A nanobody against a methyltransferase type 12 domain-containing protein

Target sequence: MALLRSTIDPDREAADLRAYLGDAYDHERLVHYEAQLETELADIGDEQALYRRSVGYLYNLTAFAMTGTKDPYREWIDAALPAGGRLVDVGCGIGADGLALMRGGGHQVTFADFDNPSVAYLRTRLAALGEAGAAARIVDLDRESLPDGHDLAYAFDVLEHVEEPFALLASMEAAADLVLVNLLEPEPGETALHHELPVRDLLDHATARGLVRYRRFHGGRSHLVLYRGGAPAQSLGLAARLRSRAVRLRGARATG

Starting nanobody sequence: EVQLQASGGGLVQAGGSLRLSCAASGRTRGIYATAWFRQAPGKEREFVTAIKWLGGITSYTDSVKGRFTISRDNAKNTVYLEMNSLKPEDTAVYYCATSTFPGASDVSRQSLYEYWGQGTQVTVSS

Structure prediction before any mutation:
Amino acid sequence: MALLRSTIDPDREAADLRAYLGDAYDHERLVHYEAQLETELADIGDEQALYRRSVGYLYNLTAFAMTGTKDPYREWIDAALPAGGRLVDVGCGIGADGLALMRGGGHQVTFADFDNPSVAYLRTRLAALGEAGAAARIVDLDRESLPDGHDLAYAFDVLEHVEEPFALLASMEAAADLVLVNLLEPEPGETALHHELPVRDLLDHATARGLVRYRRFHGGRSHLVLYRGGAPAQSLGLAARLRSRAVRLRGARATG
Amino acid sequence: EVQLQASGGGLVQAGGSLRLSCAASGRTRGIYATAWFRQAPGKEREFVTAIKWLGGITSYTDSVKGRFTISRDNAKNTVYLEMNSLKPEDTAVYYCATSTFPGASDVSRQSLYEYWGQGTQVTVSS
């Protein structure tokens, strides 16, 4: 049984948010975050405006971090880079995953997102870490491309929110030797924040580049996909293509 | 990756009480919500109650409010359903179900739940 090193402490996540918001902290927003998000989205009427401007969304991201839903995703990073590595956290939000990977996994993290209230909160969290936090880099995706030279780029719960998921994967592939993403199957009655993601086409893409690891989680709703990035290689040779397809077949039959 | 074992069903007279248990194993830290559904013979499965693991927020269908109480024991990874003042119309197979996908505001939807227990029979005699 593999042990997750890059853990998130739920009590710390809630306490950090309370400290950051001070007198503005509203515990009812954290506990009822789902209903509050629906109300705020209805008022704003624009998903992109919500992500770019909402302080209220810090509650949702904090509550998500507290659930442990992404524990297996970080576990895969720790396993792929057991001595620590240079990571890019794409669509980092409040940075909960990246901070856990820095603390517990010994990784060096570049955080990439738009400049928004979540990133402003992340900056305070990094400042509280002193020199370790100062070593982290934040990239504003409106102003810069992802920097290259990383071991692994990951995006968790991001691709279903972007209009051009293949373009985002291409950016991640250019930035890192390995790419790790979760691909969410569409679900009837899901929140208005999710797009219908072309999961098979994206998985075909990852398979063609060379799958390293593949499993389905959360009842098959989330496809966790680790595959080769970096400069485009020649077409995979027959043996490499067969290995990649074998990884896919085994993952399709296993539930994680 | 979550396995559920529902238990505690049985035969009881109207007005009586039962306590159902739903024990979870596997990757239980990722559980977002646990619910009880029930299905009487020849009827559609219907929502009874749910508890969100963050904050312990509960929801109940109207017909059981005041009579049923859902609770959780995080140390045992177990959710309980205390059923009091039972009526013959409560007769059904009771299923527990969990979701590991956060963010749903309406926890009464069956499609939210990926993992289901085998069910336990509750029979209330008149």
């Amino acid at each position: 049984m593999a042990l997750l090193r890059s853990t998130i402490d739920p009590d710390r996540e809630a306490a950090d948010l309370r400290a950051y918001l001070g007198d503005a902290y509203d515990h009812e927003r954290l506990v009822h975050y789902e209903a509050q998000l629906e109300t705020e989205l209805a008022d704003i009427g624009d998903e992109q405006a919500l992500y770019r401007r909402s302080v209220g969304y810090l509650y949702n991201l904090t509550a998500f971090a507290m659930t442990g839903t992404k524990d297996p995703y970080r576990e895969w990073i720790d396993a792929a880079l057991p001595a620590g590595g240079r990571l890019v956290d794409v669509g980092c939000g409040i940075g909960a995953d990246g901070l856990a990977l820095m603390r517990g996994g010994g990784h060096q993290v570049t955080f990439a997102d738009f400049d928004n209230p979540s990133v402003a909160y992340l900056r305070t969290r990094l400042a509280a870490l002193g020199e370790a936090g100062a070593a982290a880099r934040i990239v504003d995706l409106d102003r810069e491309s992802l920097p290259d030279g990383h071991d692994l780029a990951y995006a968790f719960d991001v691709l279903e929110h972007v209009e051009e998921p293949f373009a985002l994967l291409a950016s991640m592939e250019a930035a890192a030797d390995l790419v790790l993403v979760n691909l969410l199957e569409p679900e009837p009655g899901e929140t208005a924040l999710h797009h219908e993601l072309p999961v098979r086409d994206l998985l075909d893409h990852a398979t063609a580049r060379g799958l390293v690891r593949y499993r389905r989680f959360h009842g098959g709703r989330s496809h966790l996909v680790l595959y080769r990035g970096g400069a485009p290689a020649q077409s995979l040779g027959l043996a490499a293509r067969l290995r990649s397809r074998a990884v896919r077949l085994r993952g399709a039959r296993a539930t994680g | 990756e979550v396995q559920l074992q529902a238990s505690g069903g049985g035969l009881v007279q109207a007005g009586g009480s039962l306590r159902l248990s739903c024990a979870a194993s596997g990757r239980t830290r990722g559980i977002y919500a646990t619910a009880w559904f029930r299905q009487a013979p020849g009827k559609e499965r219907e929502f009874v109650t749910a508890i969100k693991w963050l904050g312990g927020i509960t929801s109940y269908t109207d017909s059981v409010k005041g009579r049923f109480t859902i609770s959780r024991d995080n140390a045992k990874n177990t959710v309980y359903l205390e059923m009091n003042s039972l009526k013959p119309e409560d007769t059904a197979v009771y299923y527990c179900a969990t979701s590991t996908f956060p963010g749903a505001s309406d926890v009464s939807r069956q499609s939210l739940y990926e993992y289901w227990g085998q069910g336990t029979q509750v029979t209330v005699s008149s």

The site combines helical target residues, including Tyr33, Glu34, Glu38, Phe64 and Asp71, with the Thr67 to Thr69 loop and a strand-and-loop segment around His218 and Arg221. Numbering is sequential along each chain, not by an antibody scheme. All structures are predicted, and every effect on binding is a computational judgement of the modelled interface rather than a measurement. Each design changes the nanobody and is compared with its parent, the best design so far.

The first design makes Y32N in CDR1, where tyrosine lies against target Glu34 and hydrogen bonds to it. The modelled interface improves, and this design becomes the parent. Asn32 touches target Thr67 and hydrogen bonds to Thr69, so a short polar side chain may suit that loop. Elsewhere, binder Arg109 gains a salt bridge with target Glu187 while binder Glu114 loses one with Arg221, suggesting a wider adjustment.

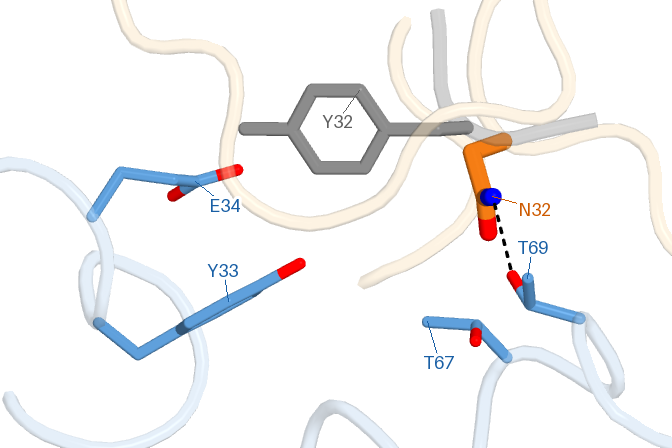
Y32N near Glu34, Thr67 and Thr69, with the old side chain gray, the new one orange and target residues blue. Throughout, dashed lines are the polar contacts of just the one model drawn; the text follows the consensus of the predictions, so the two can differ.

Next come R29Q in CDR1 and Y115L in CDR3. Arg29 forms a salt bridge with target Asp71 and hydrogen bonds to the Met66 and Thr67 backbone, while Tyr115 bonds to the target's Gly256 backbone. The modelled interface deteriorates. Gln29 still hydrogen bonds to Asp71 but has no charge, and Leu115 finds no lasting partner. Either loss could be responsible.

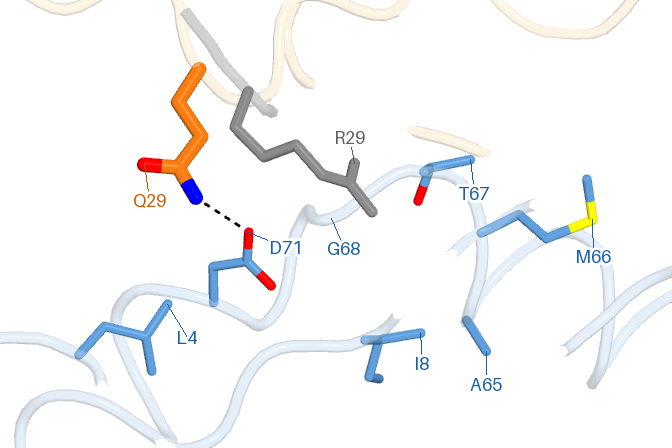
R29Q with target Met66, Thr67, Gly68 and Asp71.

R29K is then paired with T100R in CDR3, where threonine hydrogen bonds to target His218 and, through its backbone, to Thr69. Here the modelled interface deteriorates sharply, leaving no reliable placement of the nanobody. Lysine keeps the charge but lacks arginine's broad hydrogen-bonding head, and arginine may be too long for position 100. The two effects cannot be separated.

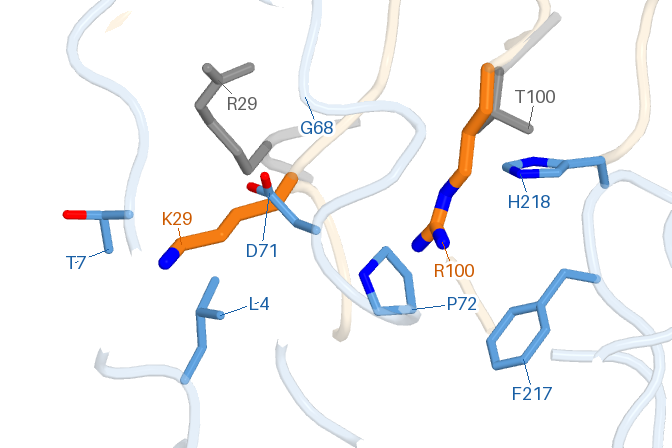
R29K and T100R laid onto the parent's pose, near target Asp71 and His218.

Another design combines R29Y with K52Y in CDR2, replacing the salt-bridge partners of target Asp71 and Glu34, respectively. A large deterioration follows, and the model cannot settle on a binding mode. Removing positive charge opposite both acids is a plausible cause.

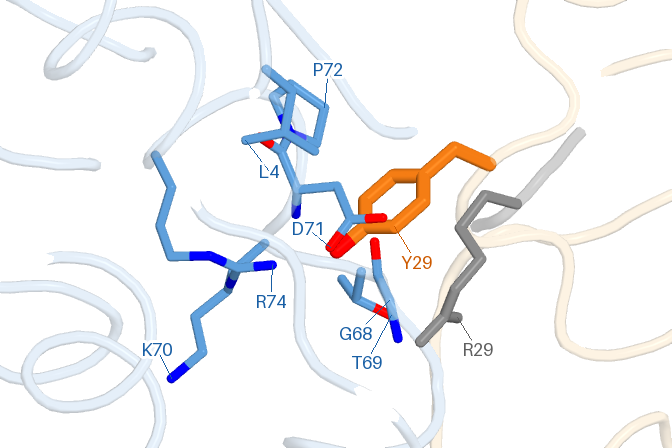
R29Y laid onto the parent's pose, near target Gly68, Asp71 and Pro72.

K52H alters only the lysine that pairs with target Glu34. The modelled interface deteriorates severely, with no trustworthy pose. Histidine is shorter and mostly uncharged at neutral pH, so this position probably needs reach, positive charge or both.

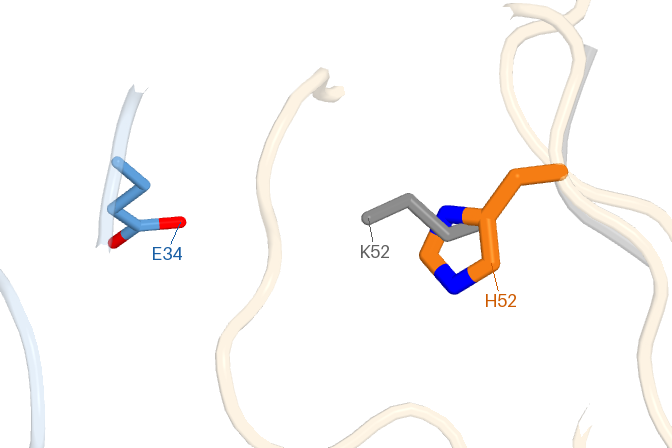
K52H with target Glu34.

P102R replaces a CDR3 proline that rests on target Phe64 and Thr69. The modelled interface is about as good as before, and the parent stays. Arg102 keeps the Phe64 contact and forms a salt bridge with target Asp157, but sits near the like-charged Lys70, and the binder loses hydrogen bonds to Thr67 and Thr69. Gains and losses seem to cancel.

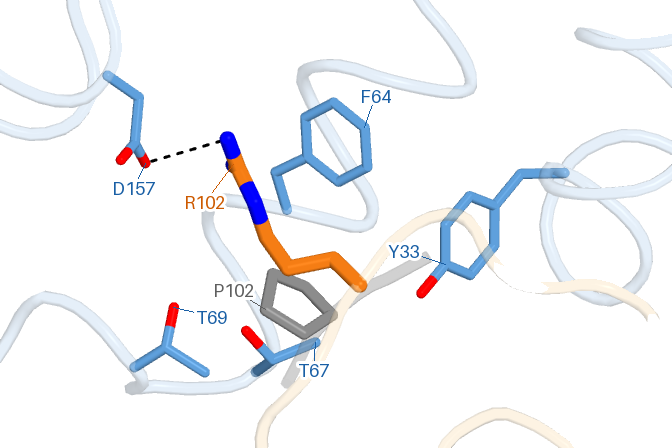
P102R with target Phe64, Thr69 and Asp157.

G30T adds a side chain in CDR1, where glycine only grazes the target's Thr67 to Thr69 loop. This improves the modelled interface and is carried forward. Thr30 nestles against target Gly68, Thr69 and His218, and binder Arg29 gains a backbone-to-backbone hydrogen bond with Gly68. Threonine likely fills a small gap and may also steady CDR1.

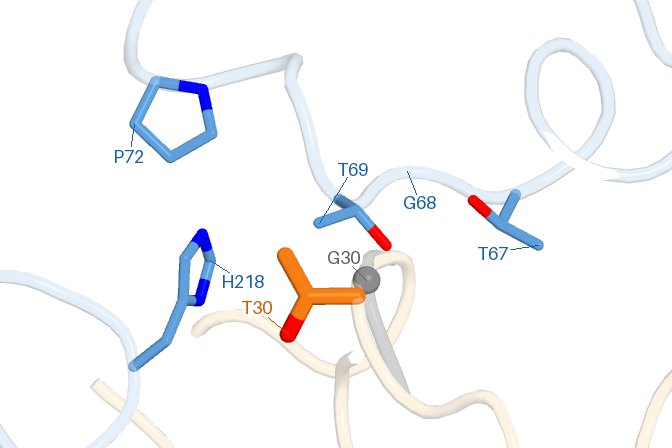
G30T with target Gly68, Thr69 and His218.

S105T adds a methyl group to a CDR3 serine that hydrogen bonds to target Glu38. The modelled interface is essentially unchanged, so the parent is retained. Thr105 keeps the bond and leans on target Glu34 and Glu38, while binder Tyr115 loses a bond to the His218 backbone. Either small hydroxyl residue appears acceptable.

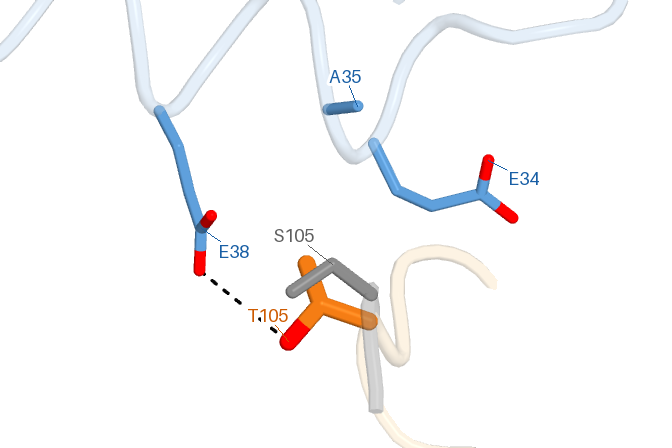
S105T with target Glu34, Ala35 and Glu38.

The next design couples S105T, again beside target Glu38, with F101L in CDR3, where phenylalanine contacts target Leu184, His218 and Arg221. The modelled interface improves, and both changes enter the parent. Leu101 touches His218 and Arg221 but not Leu184, and Thr105 rests on Glu34 and Glu38 without the hydrogen bond. Since S105T alone makes little difference, leucine probably supplies the gain. It may fit more easily than a rigid ring, though the contacts do not show why.

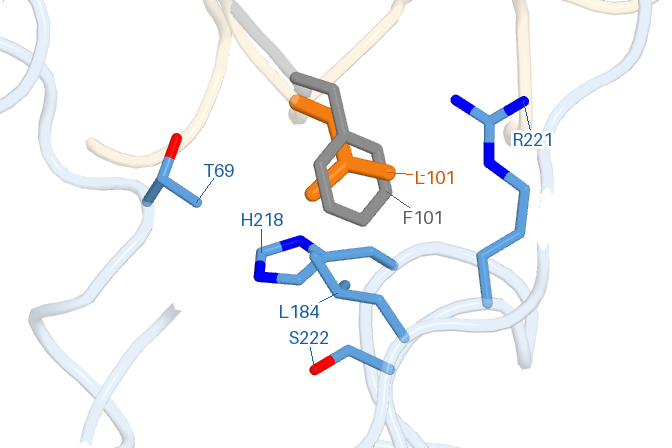
F101L with target Leu184, His218 and Arg221.

T30S and L101F follow, altering the threonine against target Gly68 and Thr69 and the leucine against His218 and Arg221. Together they make the modelled interface deteriorate. Ser30 trades close packing for a hydrogen bond to the Gly68 backbone, and Phe101 regains Leu184. The missing methyl group, the restored ring or both may be costly.

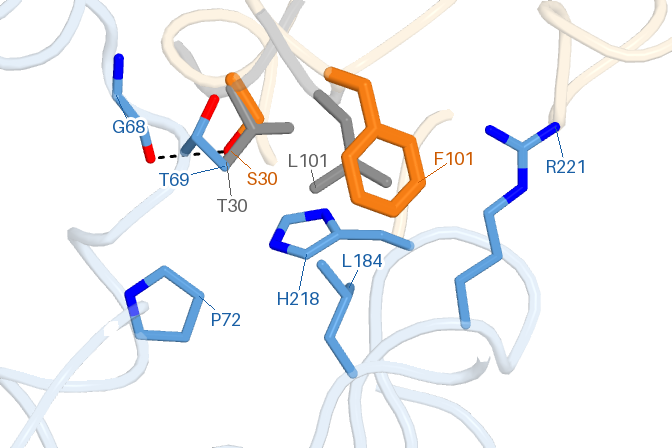
T30S and L101F with target Gly68, Thr69, Leu184, His218 and Arg221.

P102L and T105N replace the proline on target Phe64 and Thr69 and the threonine on Glu34 and Glu38. The result is a deterioration of the modelled interface. Leu102 adds contact with target Thr67 and Asn105 hydrogen bonds to Glu38, but binder Arg109 loses its salt bridge with Glu187. The pair may shift CDR3, though neither change can be singled out.

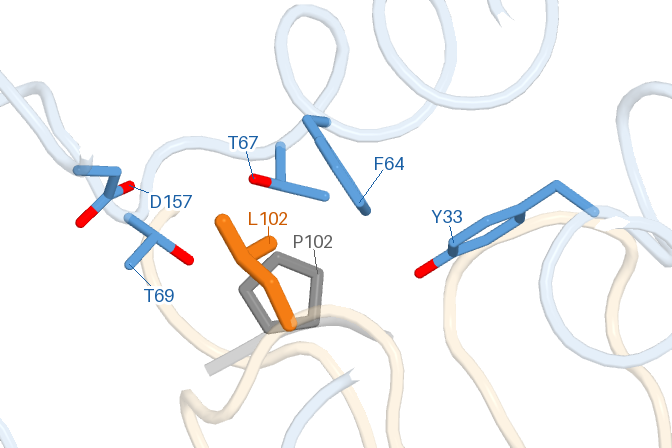
P102L with target Phe64, Thr67 and Thr69.

L101Y puts a hydroxyl-bearing ring in place of the leucine beside target His218 and Arg221. The modelled interface deteriorates. Tyr101 hydrogen bonds to target Tyr73, Asp157 and Asn182, yet binder Thr100 loses its bond to His218 and Pro102 its contact with Thr69. The ring seems to win its own contacts at its neighbours' expense.

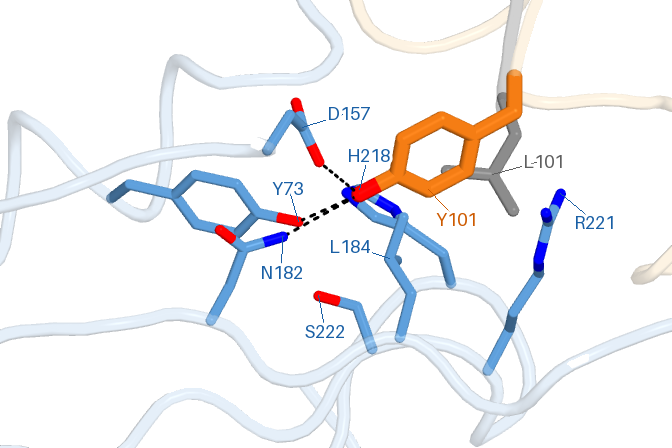
L101Y with target Tyr73, Asp157, Asn182 and His218.

L101F, at the same spot by target His218 and Arg221, is next combined with A104G, whose alanine scarcely reaches target Glu34 and Glu190. The modelled interface deteriorates with this pair. Phe101 reaches Leu184 and the Gly104 backbone bonds to Glu34, but binder Thr100 and Pro102 suffer the same losses as with tyrosine. This fits a preference for leucine, although glycine's flexibility could also contribute.

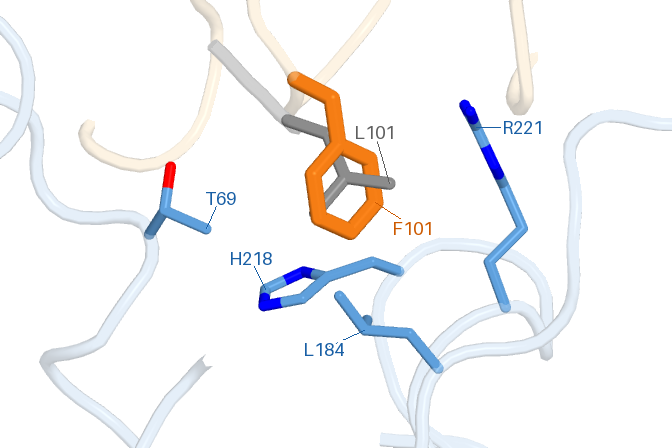
L101F with target Thr69, Leu184, His218 and Arg221.

R29T and R109V replace the CDR1 arginine paired with target Asp71 and the CDR3 arginine paired with Glu187 and Glu190. The modelled interface deteriorates greatly, and the nanobody's position becomes uncertain. Neither short, neutral replacement can form a salt bridge, which is the likely problem, but their individual shares are unknown.

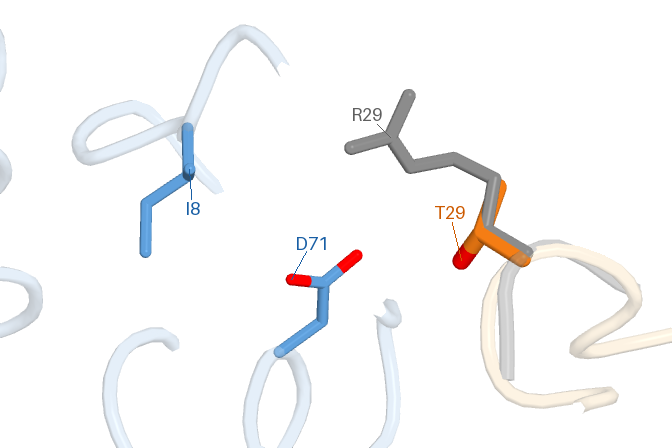
R29T laid onto the parent's pose, near target Ile8 and Asp71.

R29W changes only the arginine that pairs with target Asp71 and bonds through its backbone to Gly68. Deterioration of the modelled interface is drastic, with no dependable pose. A bulky, neutral ring apparently cannot stand in for arginine, in keeping with every other design that replaces it.

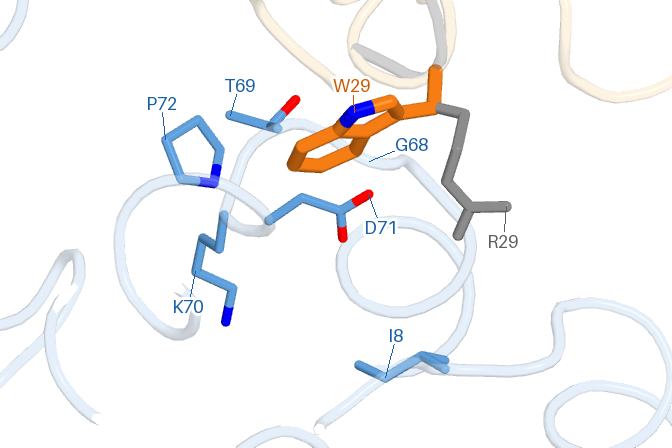
R29W laid onto the parent's pose, near target Gly68, Asp71 and Pro72.

T105G removes the side chain lying against target Glu34 and Glu38. The modelled interface deteriorates. Gly105 has no persistent target contact, suggesting that a small side chain, whether serine or threonine, helps hold CDR3 against this helix.

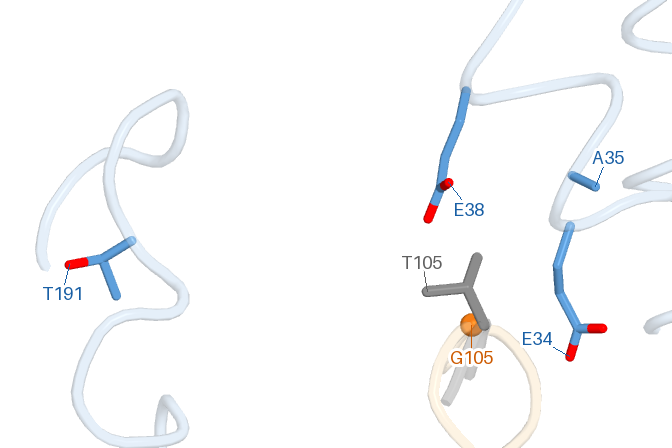
T105G with target Glu34, Ala35 and Glu38.

R27G removes a CDR1 arginine that lies on target Pro72 and forms a salt bridge with Glu75. Without it, the modelled interface deteriorates. Gly27 keeps neither interaction, so the charge, the packing or the firmer backbone of arginine probably contributes.

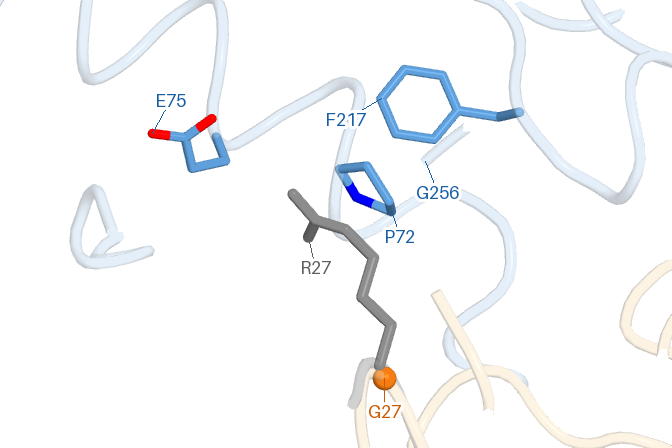
R27G with target Pro72 and Glu75.

The best design overall carries G30T, Y32N, F101L and S105T. Its modelled interface is confidently predicted and greatly improved over the start.

Final nanobody sequence: EVQLQASGGGLVQAGGSLRLSCAASGRTRTINATAWFRQAPGKEREFVTAIKWLGGITSYTDSVKGRFTISRDNAKNTVYLEMNSLKPEDTAVYYCATSTLPGATDVSRQSLYEYWGQGTQVTVSS

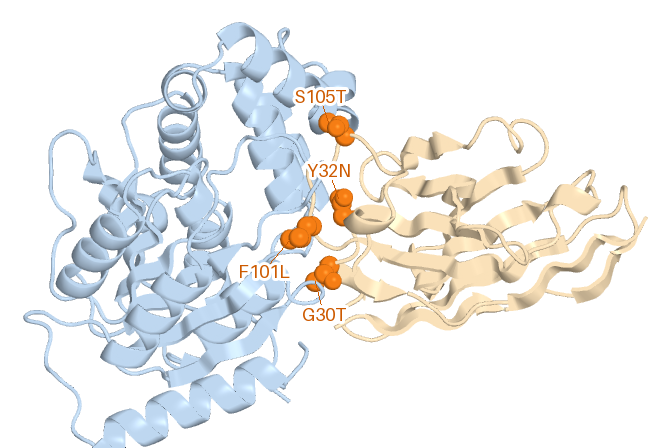
The final complex, with the target pale blue, the nanobody pale orange and side chains that differ from the start as orange spheres.

Against this target, the predictions favor long, positively charged side chains facing the acids. Binder Arg29 opposite Asp71 and Lys52 opposite Glu34 look most critical, with Arg27 opposite Glu75 also helping. Binder Arg109 pairs with Glu187 and Glu190, but is never changed alone.

Near the target's Thr67 to Thr69 loop, the predictions favor compact binder residues: threonine at 30 and asparagine at 32, although Asn32 shows no direct contact in the final model. In CDR3 they favor leucine at 101 against target His218 and Arg221, flanked by Thr100 and Pro102, with arginine tolerated at 102. Serine or threonine suits 105, beside target Glu38. Binder Trp53 and Leu54 provide hydrophobic contact around target Met66 and remain untested.

The changes to avoid, by these predictions, are loss of the positive charges, aromatic rings at 101 and glycine at 27 or 105. Extra contacts at one position are no sure gain when neighbouring residues lose theirs.